# Fitting a nanobody to a helical face of an Aspergillus barrel protein

The surface covered by this nanobody was a mostly helical stretch of a stress-response A/B barrel domain-containing protein from Aspergillus. It offered a hydrophobic patch of proline, valine, alanine and methionine, with acidic side chains around it.

Target sequence: MTVVRIETWDFKADVPTASIKEMCDRYLALKKELPFILSFTGGLSWEMFEDSRQRVVFVIEFENQDDLNRYIDDPTHVALEMNMGSDAVTEGVRNNQYTNGFWG

Starting nanobody: EVQLVESGGGLVQPGGSLRLSCAASGYTLSIYNIGWYRQAPGKGREFVAAITVSGGTDYADSVKGRFTISRDNSKNTVYLQMNSLRAEDTAVYYCAALERGSVAFPYWGQGTQVTVSS

Nothing was measured at the bench: every structure and outcome here was predicted by computer. Residues are numbered sequentially along each chain, not by an antibody scheme. Each mutant was built on and compared with the best design up to that point, called the reference.

## The CDR2 and CDR3 edges

The first mutant combined D58R and G101H. In CDR2, the binder's Asp58 rested against target Pro75 and Thr76, while Gly101 in CDR3 grazed target Ile72 and Asn95. Under these substitutions, predicted binding was far worse. No reliable pose emerged. Both new side chains were larger, so crowding was plausible, but neither could be blamed alone.

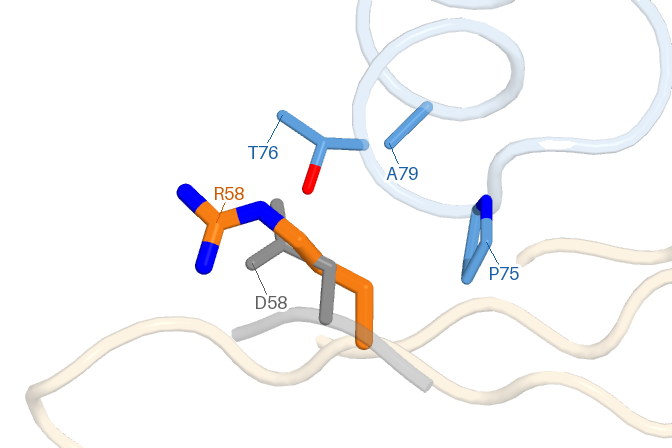
D58R beside target Pro75, Thr76 and Ala79, with the old side chain gray, the new one orange and target residues blue. Throughout, dashed lines are the polar contacts of just the one model drawn; some don't hold up in repeat predictions, and the text doesn't count them.

F105E replaced a CDR3 phenylalanine that lay against target Gly85, Ala88, Val89 and Thr90. In silico, this mutant's affinity improved over the starting design, and it became the reference. Glu105 only brushed Gly85 and Thr90, so its contacts did not explain the gain. Removing the ring may have let the loop settle differently.

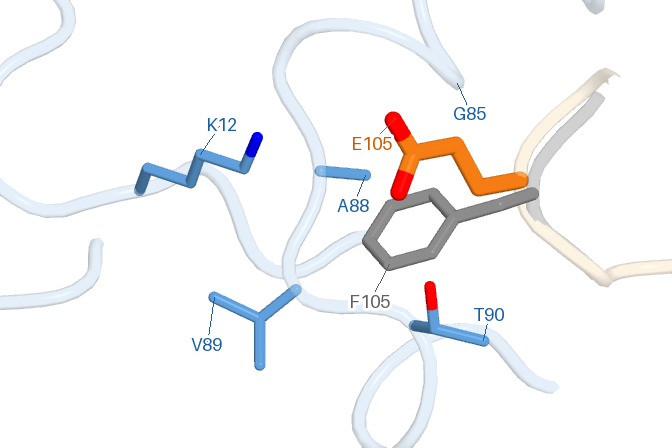
F105E with target Gly85, Ala88, Val89 and Thr90.

T52N and T57D changed CDR2, where Thr52 sat on target Pro75 and Val78 and Thr57 just reached Pro75. The pair led to a large predicted loss of affinity. The nanobody could not be placed with confidence. Asparagine lacks the methyl group that probably suited Thr52 to its nonpolar partners, although the new charge at position 57 may also have hurt.

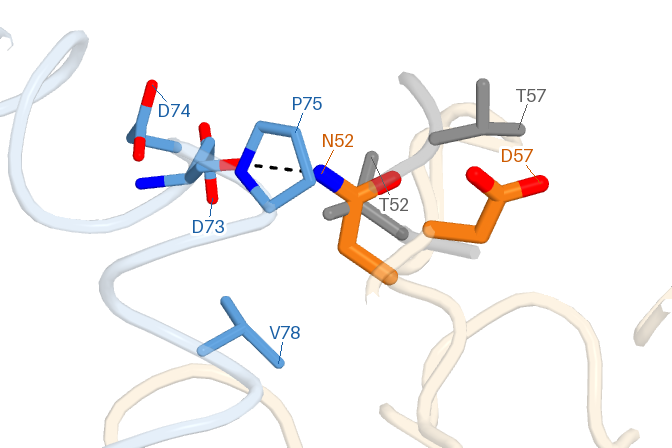
T52N and T57D near target Asp73, Asp74, Pro75 and Val78.

A96S added a hydroxyl at the base of CDR3, where Ala96 lightly touched target Met82. In the model, this mutant behaved as a binder equivalent to the reference, and it was not kept. Ser96 made the same light contact, and framework Arg45 gained a hydrogen bond to target Asn83. Either small side chain seemed to fit.

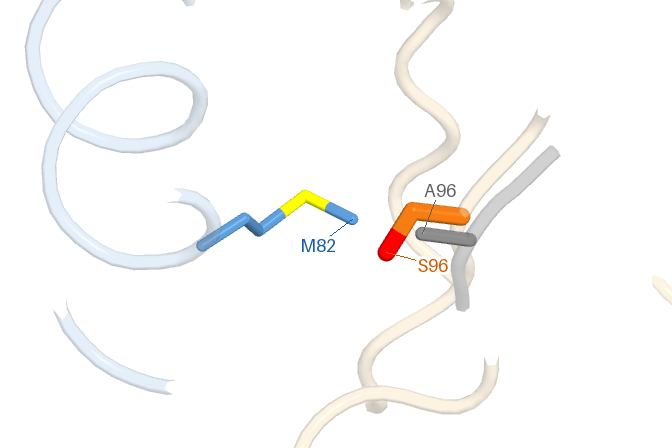
A96S next to target Met82.

## Around target Asp73 and Pro75

T52N was next paired with R100S. The binder's Thr52 covered target Pro75 and Val78, while Arg100 in CDR3 leaned on target Ile72 and Asp73, forming a salt bridge with the latter. With both substitutions, modelled binding was far worse. There was no dependable pose to inspect. Suspicion fell on T52N, now shared by two poor mutants, but it was never tested alone, and serine could not have kept the salt bridge.

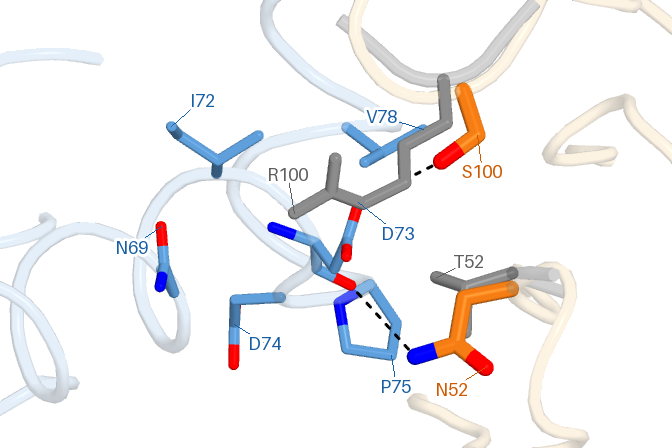
T52N and R100S with target Ile72, Asp73, Pro75 and Val78.

D58N came with S102Y. The binder's Asp58 lay against target Pro75 and Thr76 and hydrogen-bonded to Thr76, while Ser102 in CDR3 skimmed target Glu81. Computed affinity declined relative to the reference. Asn58 preserved the aspartate's contacts, and Tyr102 only grazed target Glu81 and Asn95. Elsewhere, binder Val103 met target Trp9, and binder Glu105 formed a salt bridge with target Lys12. These contacts offered no clear reason for the decline.

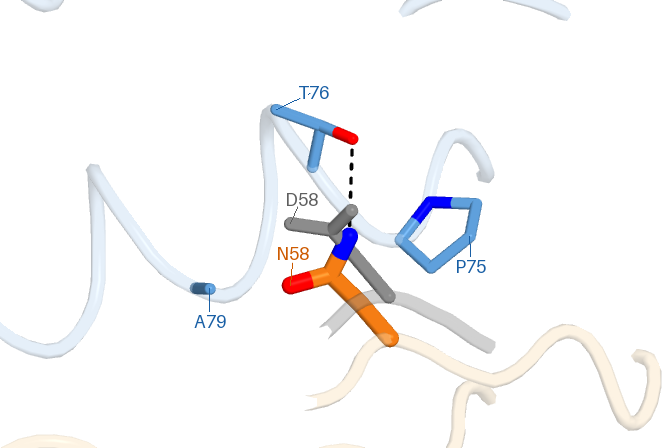
D58N beside target Pro75, Thr76 and Ala79.

T28S altered a CDR1 threonine with no persistent target contact, while R100G removed the arginine that engaged target Ile72 and Asp73. The result was a predicted loss of affinity. Neither new residue held a steady contact, although binder Thr52 now pressed against Asp73 and binder Ser54 hydrogen-bonded to it. Losing the arginine's contacts, or loosening CDR3 with glycine, seemed the likelier cause, though the substitutions were not separated.

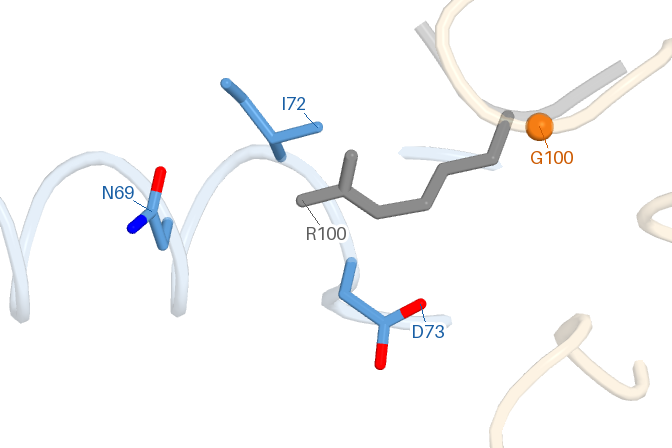
R100G near target Asn69, Ile72 and Asp73.

## Target Val78 and its surroundings

N33Y and S102N changed Asn33 in CDR1, which rested on target Val78, and Ser102, which scarcely reached target Glu81. The mutant was predicted to be a severely compromised binder. It adopted no trustworthy pose. A tyrosine ring may have been too large for the space against the helix, but an effect of Asn102 could not be excluded.

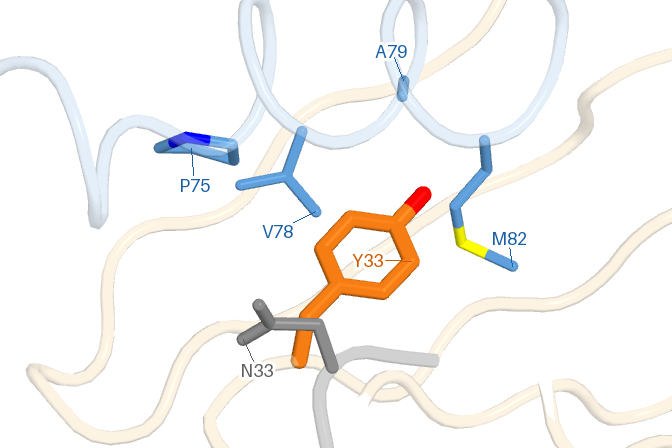
N33Y with target Pro75, Val78, Ala79 and Met82.

D58S shortened the binder residue lying on target Pro75 and Thr76, and R100K exchanged the arginine at target Ile72 and Asp73 for another positive side chain. Under this pair, predicted binding was essentially unaffected, and the reference stayed. Ser58 kept both the packing and the hydrogen bond to Thr76. Lys100 kept the salt bridge without the arginine's packing, and binder Leu98 lost its packing against target Glu81. A negative charge at position 58 thus appeared dispensable, at least alongside Lys100.

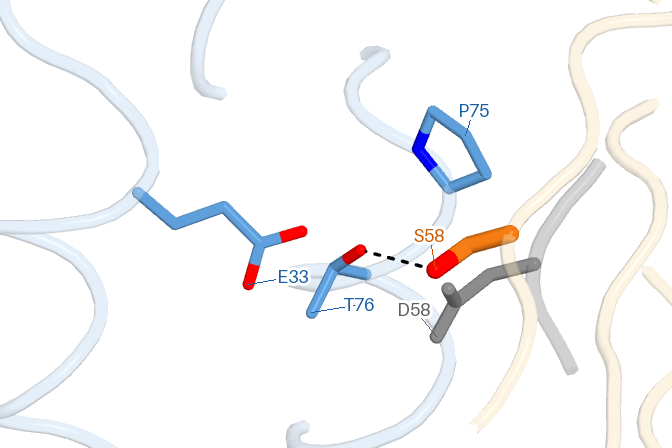
D58S with target Glu33, Pro75 and Thr76.

N33L, made alone, replaced the binder's amide against target Val78 with a hydrocarbon side chain. In silico, affinity fell far below that of the reference. No convincing complex formed. Leucine might seem a natural partner for valine, but this position apparently needed polarity, or could not take the extra bulk.

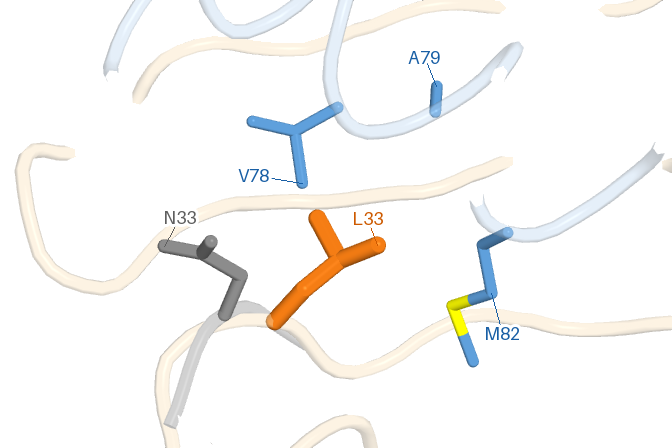
N33L facing target Val78, Ala79 and Met82.

R100F and S102F put aromatic rings into CDR3, replacing the salt bridge partner of target Asp73 and the serine that brushed target Glu81. Together they brought a large predicted loss of affinity. The pose was too uncertain to read. Phenylalanine offers neither a charge nor a hydrogen bond donor, which probably made it a poor match for this acidic area.

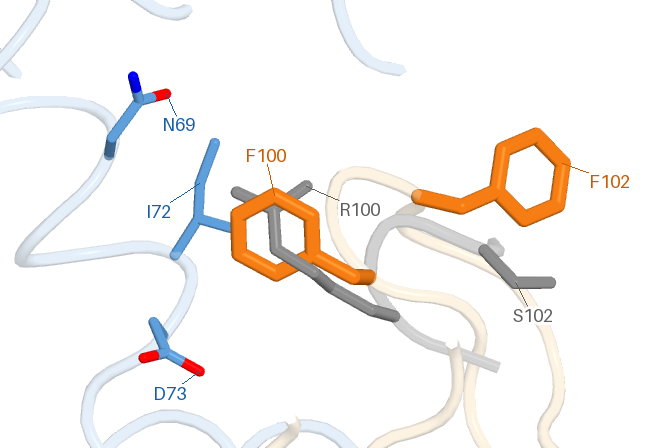
R100F and S102F near target Asn69, Ile72 and Asp73.

N33S shortened the binder's asparagine on target Val78, while E105F restored the original ring where glutamate skimmed target Gly85 and Thr90. This mutant behaved in the model as a much weaker binder. Its placement was unresolved. Phe105 had given only a moderate disadvantage in the starting design, so Ser33 probably added to the damage, perhaps by being too short to fill the asparagine's place.

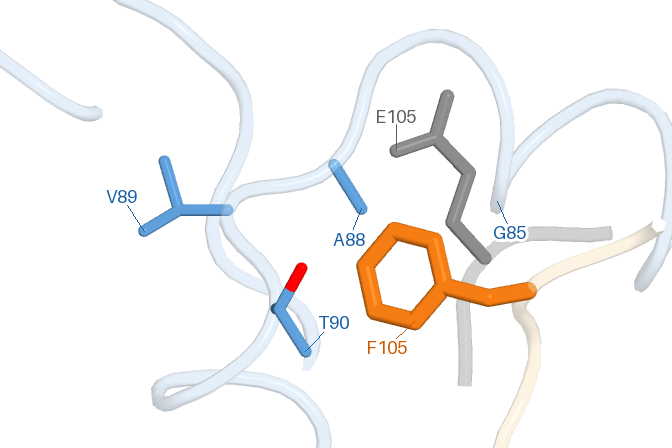
E105F with target Gly85, Ala88, Val89 and Thr90.

## CDR2 against the helix

A50I and T52W enlarged two CDR2 residues: Ala50, in slight contact with target Pro75 and Ala79, and Thr52, seated on Pro75 and Val78. With these substitutions, binding was expected to be far worse. No credible pose was found. CDR2 already lay close to the helix and probably lacked room for one or both larger side chains.

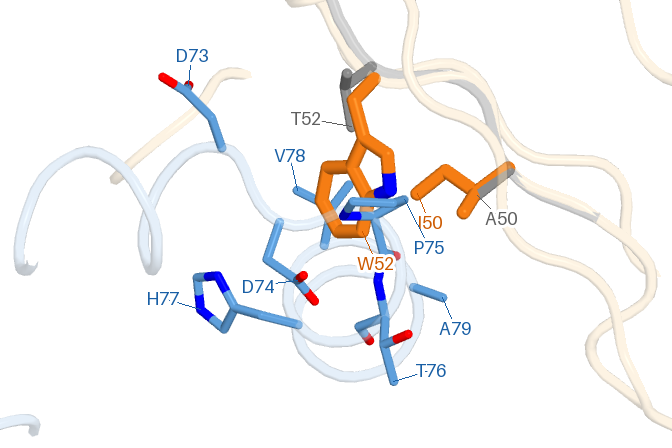
T52W and A50I laid onto the earlier design's pose, with target Pro75, Val78 and Ala79.

G56N gave a side chain to a CDR2 glycine that only grazed target Pro75. Computed affinity dropped steeply relative to the reference. New contacts could not be assigned, and the faint old one did not account for such a fall. Glycine permits tight turns and close approaches, so it may have preserved the shape or fit of the loop.

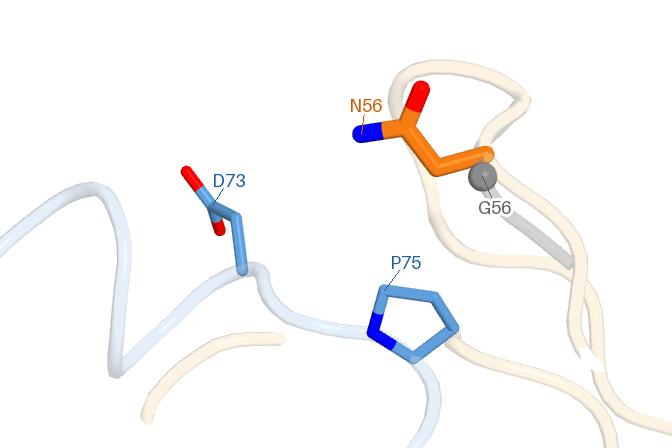
G56N near target Asp73 and Pro75.

## From the acidic rim to the target's strands

N33D and R100Q both made the binder more negative. Its Asn33 had rested on target Val78, and its Arg100 had lain against target Ile72 and Asp73, with a salt bridge to the aspartate. The pair yielded a predicted gain in affinity and joined F105E in the reference.

Asp33 stayed on Val78, despite the like charge of Asp73 nearby. Gln100 retained the arginine's packing and replaced the salt bridge with a hydrogen bond. Binder Thr52 gained packing and a hydrogen bond with Asp73, framework Tyr37 settled against target Met82, and binder Asp58 lost its packing on target Thr76. Aspartate's close resemblance to asparagine and glutamine's polar reach may have allowed a snugger fit, but neither substitution could be credited alone.

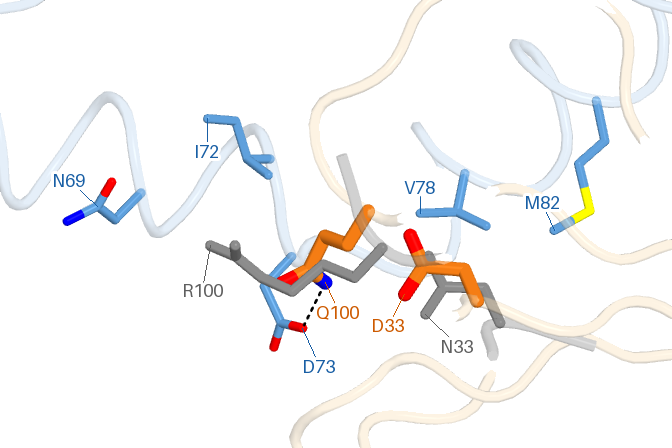
R100Q and N33D with target Ile72, Asp73, Val78 and Met82.

S102V and P106F both changed CDR3. Ser102 lightly touched target Glu81 and Asn95, and Pro106 sat against target Met82 and Gly85. The mutant behaved as a greatly improved binder in the prediction, and both substitutions were kept.

Phe106 held the proline's partners and also reached target Trp9, Glu81 and Val93, spanning helix and strands. Val102 formed a backbone-to-backbone hydrogen bond with Asn95, and binder Val103 met target Glu91. Binder Gln100 left target Asp73 to hydrogen-bond with Glu81 and the backbone of Ile72, while binder Ser54 lost a backbone hydrogen bond to Asp73. The ring plausibly filled a hydrophobic hollow, and valine, which favors extended backbones, may have helped CDR3 align with the strand. Their separate shares remained unknown.

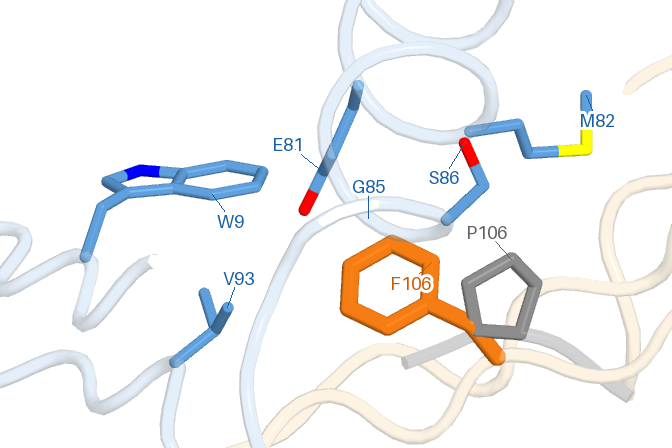
P106F among target Trp9, Glu81, Met82, Gly85 and Val93.

## The whole interface

The best design overall carried N33D, R100Q, S102V, F105E and P106F. It had a confidently modelled interface and was predicted to bind far better than the starting nanobody.

Final sequence: EVQLVESGGGLVQPGGSLRLSCAASGYTLSIYDIGWYRQAPGKGREFVAAITVSGGTDYADSVKGRFTISRDNSKNTVYLQMNSLRAEDTAVYYCAALEQGVVAEFYWGQGTQVTVSS

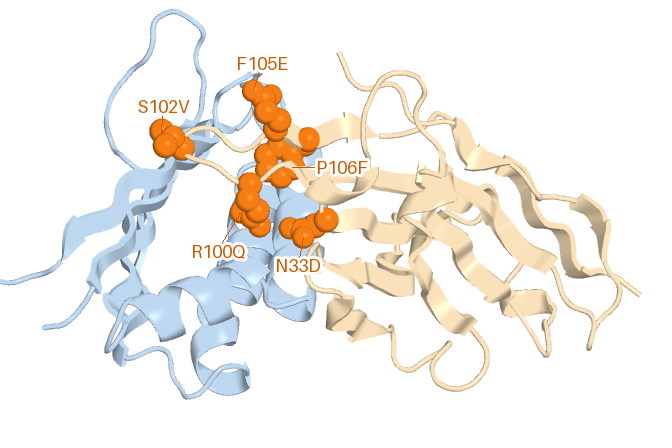
The final complex, with the target pale blue, the binder pale orange and side chains that differ from the start as orange spheres.

Along the target's helical face, the predictions favored a close fit. Binder Tyr37, Phe47 and Leu98 together covered target Ala79, Glu81 and Met82, with binder Arg45 and Trp108 at target Ser86, though none of these was varied. The preferred binder residues nearby were compact: aspartate or asparagine at 33, alanine at 50, threonine at 52, glycine at 56, and aspartate or serine at 58.

In CDR3, the predictions favored a long polar side chain at 100, with no need for positive charge, and glutamate over phenylalanine at 105. They also favored Val102 together with Phe106, which placed a ring between helix and strands while the backbones of binder Val102 and Ala104 paired with target Asn95 and Val93.

The changes to avoid, by the same predictions, were leucine at binder position 33 and asparagine at 56. Paired substitutions also cast doubt on added bulk in CDR2, replacement of Thr52, very short side chains at 33 or 100, and aromatic rings at 33 or 100 to 102.